The target is a YcfA family protein from the candidate phyla of bacteria. The site is a surface of strands, with a connecting loop and part of a helix.

Target sequence: MPKIPTLKSREVEHILERAGFVFIRQKGSHRMYIQGMRAVVLPWHTKDLRKGTLSNIIARSGLSVEEFLNLR

Starting antibody Fv: VH: EVQLVQSGAEVKKPGESLKISCKGSGYDSDDLYIGWVRQMPGKGLEWMGVIFLWNSFTRYSPSFQGQVTISADKSISTAYLQWSSLKASDTAMYYCARIDFELDDEGYAVYMDVWGKGTTVTVSS VL: QSVLTQPPSASGTPGQRVTISCSGSSSNFGSYNFYWYQQLPGTAPKLFIYRGDKRASGVPDRFSGSKSGTSASLAISGLRSEDEADYYCAAEDYSRNTYVFGTGTKVTVL

Numbering runs sequentially along each chain. All structures and binding effects here are model predictions, so experiments might show something different.

What happens when VL takes S to D at position 31, N to H at 97, T to M at 98 and Y to D at 99? VL N97 hydrogen-bonds to target Q35, M37 and R38, and VL Y99 rests against M37. VL S31 and T98 graze target R60 and M37, respectively. The predicted effect is strongly negative, and the mutant cannot be placed reliably on the target. Disrupting the contacts around M37 is a plausible cause, though no single mutation can be blamed.

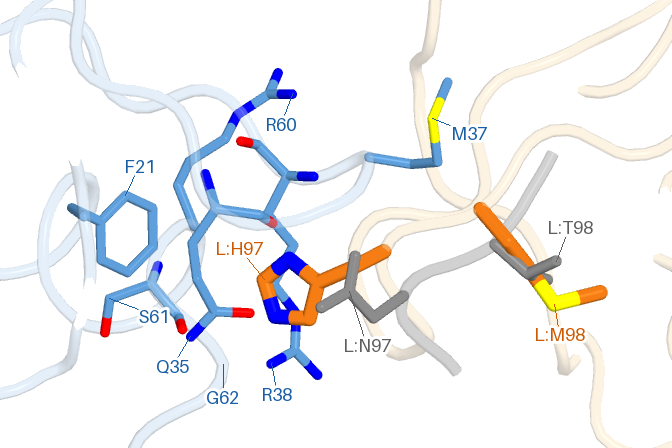
VL N to H at 97 and T to M at 98 are overlaid on the earlier pose near target Q35, M37 and R38, with old side chains gray, new ones orange and target residues blue. In every panel, a dashed line is a polar contact in that particular model; the text goes by what most predictions agree on, which may be fewer bonds.

How does A to W at VH position 109 fare? The alanine only brushes target M32. The predicted effect is negative. Tryptophan finds no lasting contact, while VH F101 loses target I24 and VH Y108 loses target V41 and its hydrogen bond to R60. The bulky ring probably disturbs the CDR-H3 loop.

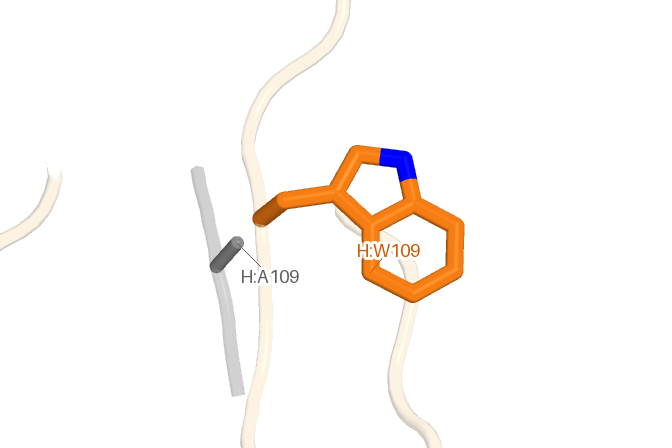
VH A to W at 109 is shown with no target residue close enough to draw.

What about F to L at VH position 101? The phenylalanine lies against target I24, M32 and I34, and its backbone hydrogen-bonds to R25. This mutation has a negative predicted effect. Leucine keeps all those contacts, although VH V50 loses target M37. The smaller side chain may cover this hydrophobic patch less fully.

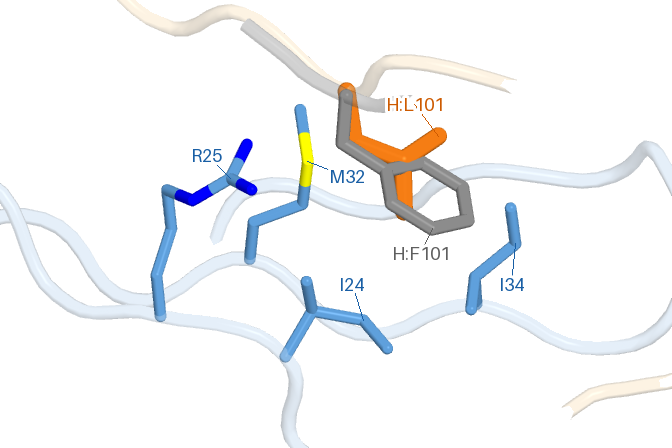
VH F to L at 101 appears with target I24, R25, M32 and I34.

What does L to Y at VH position 103 do? The leucine sits among target R25, K27, H30, M32 and V41. Here the predicted effect is negative. Tyrosine hydrogen-bonds to H30 and, through its backbone, to K27, but both it and VH Y108 come away from target M32. The new bonds apparently do not repay the lost nonpolar packing.

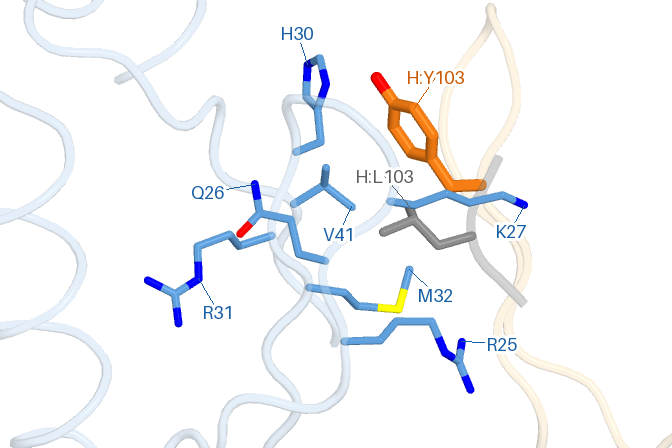
VH L to Y at 103 is drawn among target R25, K27, H30, M32 and V41.

What follows from T to P at VL position 98? The threonine has only glancing contact with target M37. The predicted effect is large and negative. Proline presses against target M37 and R38, but neighboring VL N97 loses its hydrogen bonds to target Q35. Proline restricts the backbone and may distort CDR-L3.

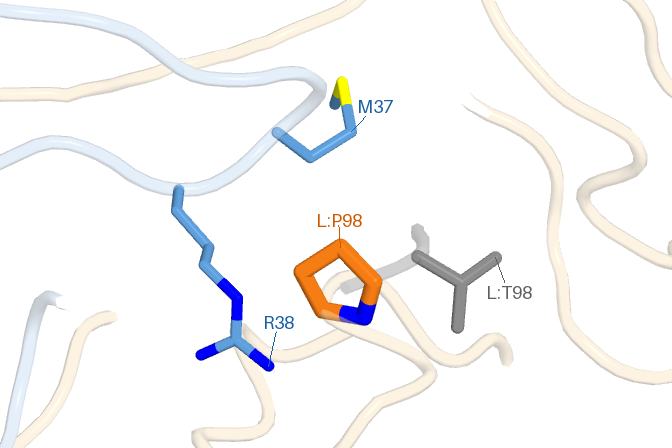
VL T to P at 98 lies beside target M37 and R38.

How about W to R at VH position 54? The tryptophan has no consistent target contact. The predicted effect is positive, and this mutant replaces the starting design as the best design so far. Arginine just reaches target V22, which explains little. A flexible, polar side chain may suit this edge of the interface.

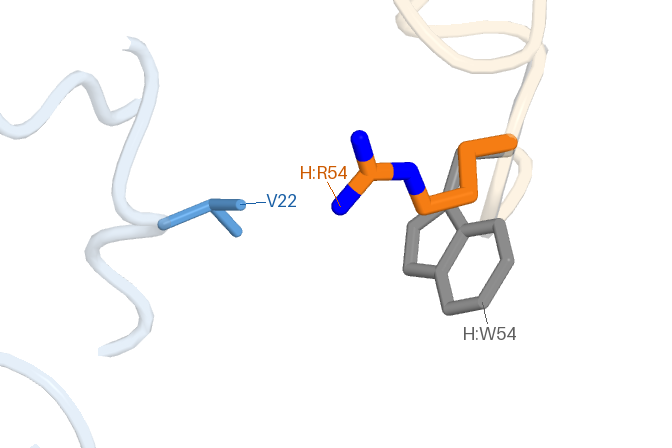
VH W to R at 54 is shown near target V22.

What comes of Y to D at VH position 33? The tyrosine leans on target I34. The mutation has a strongly negative predicted effect, leaving no dependable binding pose. A short, charged aspartate is probably a poor partner for that hydrophobic side chain.

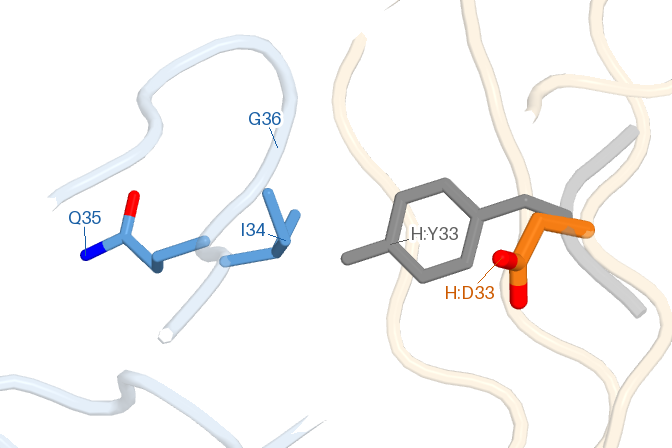
VH Y to D at 33 is overlaid on the earlier pose beside target I34, Q35 and G36.

What does N to L at VL position 97 bring? The asparagine hydrogen-bonds to the target Q35 side chain and the backbones of Q35, M37 and R38. The predicted effect is sharply negative. Leucine still touches R38, but its only hydrogen bond is backbone to backbone with M37. Since the two side chains are similar in size, the missing amide is the likely cause.

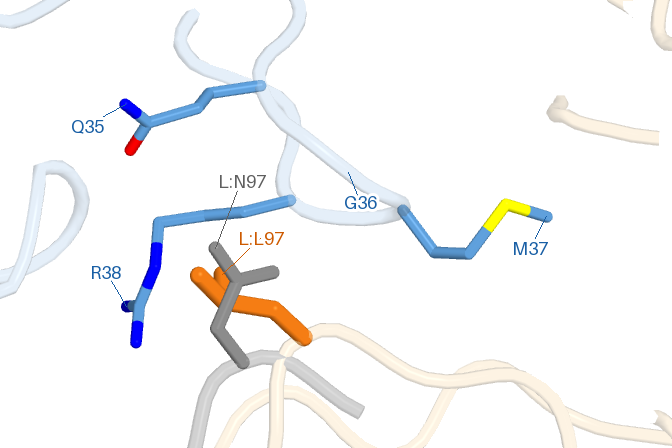
VL N to L at 97 faces target Q35, G36, M37 and R38.

What happens with T to I at VL position 98? The threonine still only skims target M37. A positive predicted effect makes this the best design so far, with VH R54 retained. Isoleucine touches M37 just as lightly, and VL N97 loses its bond to the target Q35 backbone, so the contacts do not explain the gain. Unlike proline, isoleucine keeps threonine's branched shape, which may support the loop.

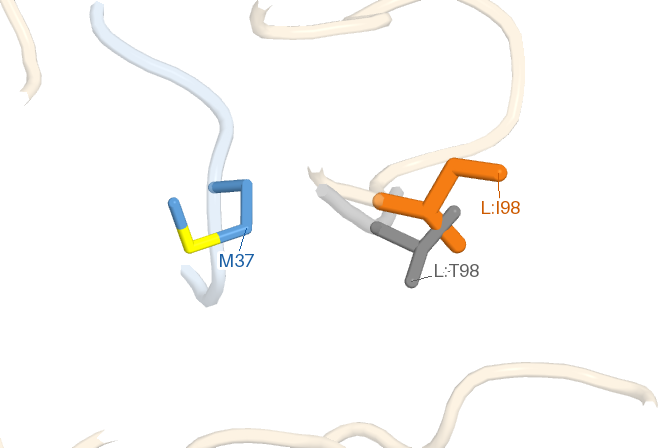
VL T to I at 98 appears next to target M37.

How does a mutant fare with VH Y to F at position 33, R to Y at 59 and D to E at 105, plus VL Y to R at 99? VH Y33 contacts target I34 and hydrogen-bonds to the G36 backbone, VH R59 grazes G36, and VH D105 has no stable contact. VL Y99 meets target M37. Together their predicted effect is strongly negative. VH F33 lacks the hydroxyl for that bond, and VL R99 puts a charge against nonpolar M37. VH Y59 settles on G36, while VH E105 stays free. The lost bond or the new charge could be responsible, but neither is tested alone.

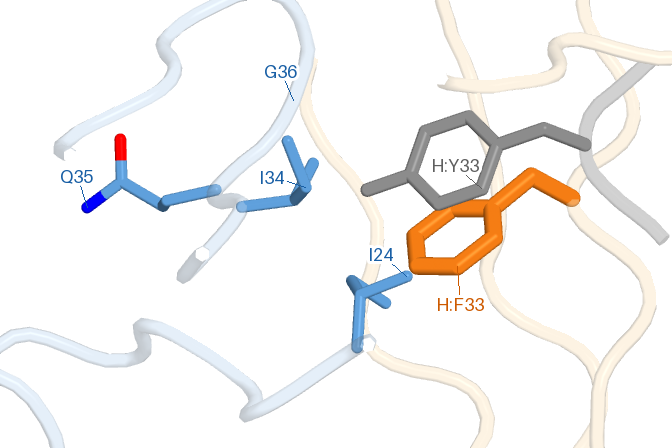
VH Y to F at 33 is drawn with target I24, I34, Q35 and G36.

What about R to V at VH position 54? The arginine lightly touches target V22 and F23. The predicted effect is negative by a wide margin. Valine holds neither contact, and VH V50 parts from target G36 and M37. As both valine and tryptophan trail arginine, reach combined with polarity may matter here.

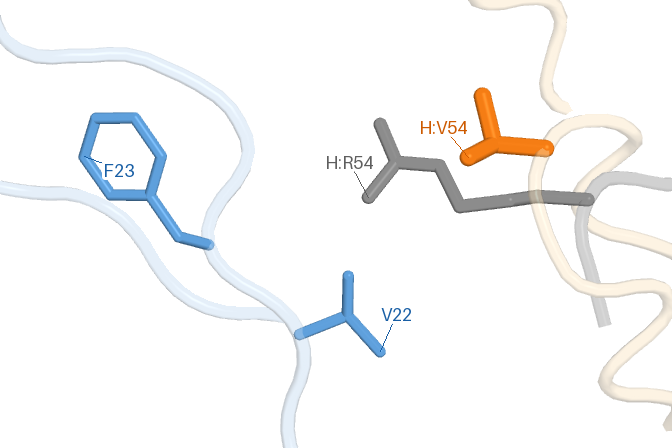
VH R to V at 54 is shown near target V22 and F23.

What does F to L at VH position 52 change? The phenylalanine rests on target V22. The predicted effect is about neutral, and the mutation is not kept. Leucine only brushes V22, but contacts gained by VH R59 and VL Y94 may compensate.

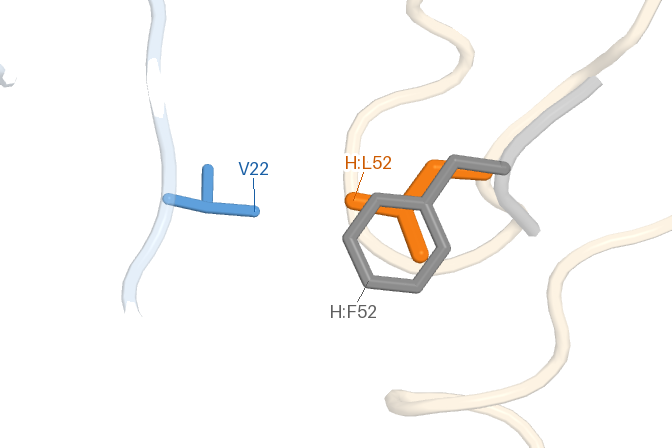
VH F to L at 52 sits beside target V22.

What results from VH D to S at position 31, F to V at 57 and D to S at 100, with VL S to I at 95? VH D31 has no regular contact, VH F57 lies on target Q35 and G36, and VH D100 grazes target R25. The VL S95 backbone hydrogen-bonds to target R38. The predicted effect is positive, so all four join the best design so far. VL I95 keeps the backbone bond, and none of the new VH residues holds a contact. Elsewhere, VH R59 gains packing with target G36, and VH F101 with target A39. The benefit may be indirect and cannot be assigned to one mutation.

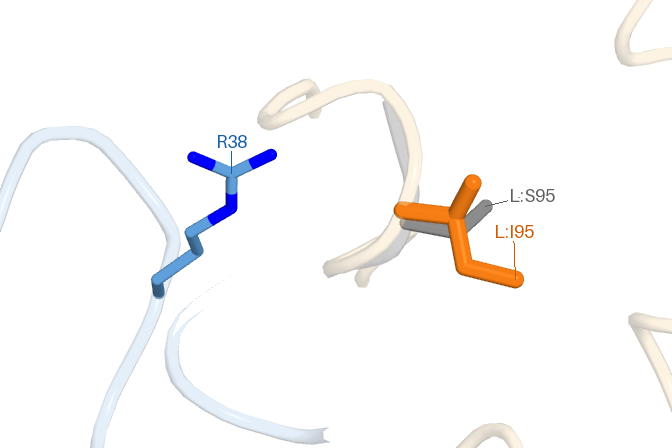
VL S to I at 95 appears with target R38.

What happens with VH F to L at position 52 and V to F at 57, alongside VL G to S at 52 and I to G at 95? VH F52 touches target V22 and the VL I95 backbone bonds to target R38, while the other two lack stable contacts. The combined predicted effect is negative. VH L52 only skims V22, VH F57 regains target Q35, VL S52 stays free and VL G95 keeps the bond. VH F101 loses target A39. Glycine might loosen CDR-L3, but the cause is not isolated.

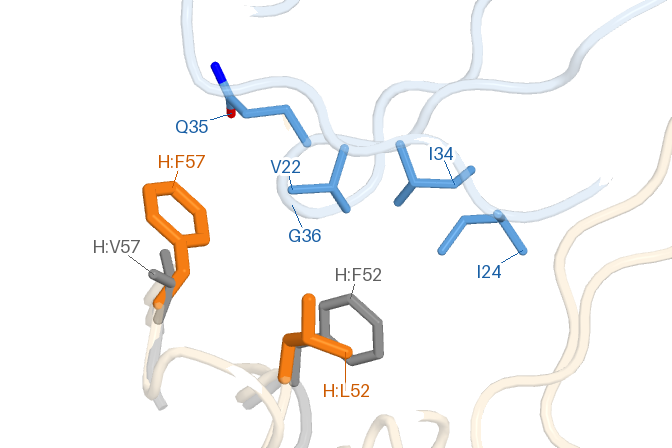
VH F to L at 52 and V to F at 57 are drawn near target V22, I34, Q35 and G36.

How does L to D at VH position 103 turn out? The leucine now nestles against target K27, M32 and V41. The predicted effect is negative. Aspartate forms a salt bridge with target R25 and still meets M32, but gives up K27 and V41, and VH Y108 loses packing too. As with tyrosine, polar bonding seems a poor trade for leucine's fit.

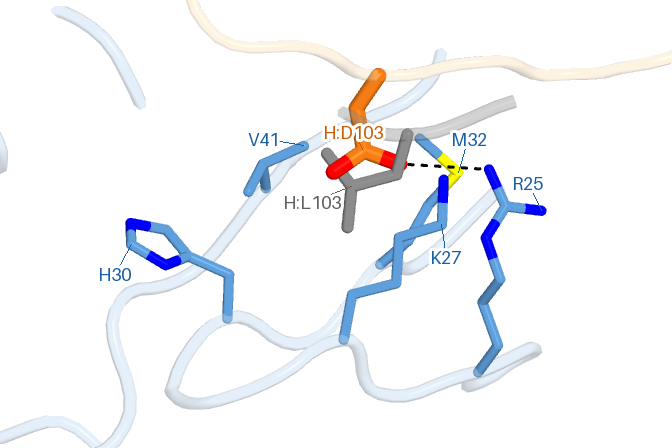
VH L to D at 103 lies among target R25, K27, H30, M32 and V41.

What comes of Y to Q at VL position 94? The tyrosine lies against target A59 and R60, with a backbone hydrogen bond to R38. This mutation's predicted effect is negative. Glutamine keeps only the backbone bond, and VL S31 loses its bond to target R60. The broad ring probably covers the helix better.

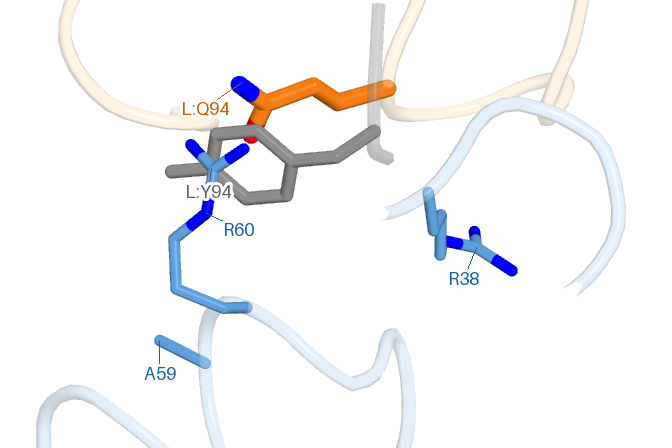
VL Y to Q at 94 faces target R38, A59 and R60.

The best design overall carries VH D to S at 31, W to R at 54, F to V at 57 and D to S at 100, with VL S to I at 95 and T to I at 98. It is predicted to be far better than the start, and its interface is modelled with confidence.

Final sequences: VH: EVQLVQSGAEVKKPGESLKISCKGSGYDSDSLYIGWVRQMPGKGLEWMGVIFLRNSVTRYSPSFQGQVTISADKSISTAYLQWSSLKASDTAMYYCARISFELDDEGYAVYMDVWGKGTTVTVSS VL: QSVLTQPPSASGTPGQRVTISCSGSSSNFGSYNFYWYQQLPGTAPKLFIYRGDKRASGVPDRFSGSKSGTSASLAISGLRSEDEADYYCAAEDYIRNIYVFGTGTKVTVL

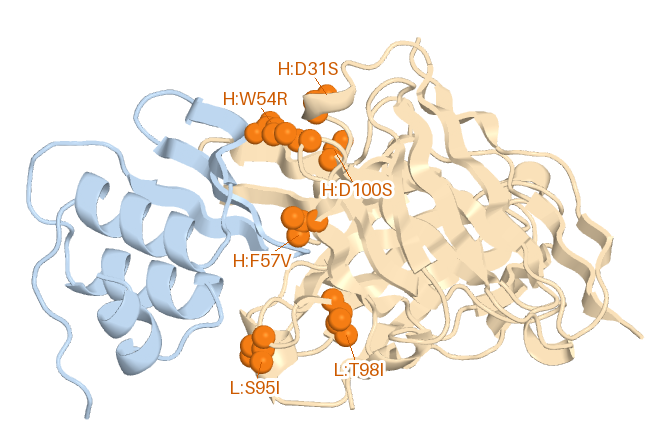
The final complex has the target in pale blue, the binder in pale orange and the side chains changed from the start as orange spheres.

What does this target want from a binder? The predictions favor hydrophobic and aromatic cover for target I24, M32, I34, A39 and V41, supplied by VH Y33, F101, L103 and Y108. Around target M37 they favor uncharged packing, from VH W47, V50 and I99 and VL Y99, with hydrogen bonds to the nearby target backbone from VH Y33 and the amide of VL N97. They also favor an aromatic ring at VL 94 against the helix, arginine at VH 54, which in the final model bonds to the target F23 backbone, and isoleucine at VL 98. They disfavor aspartate at VH 33 or 103, leucine at VH 101 or VL 97, tyrosine at VH 103, valine at VH 54, tryptophan at VH 109 and proline at VL 98.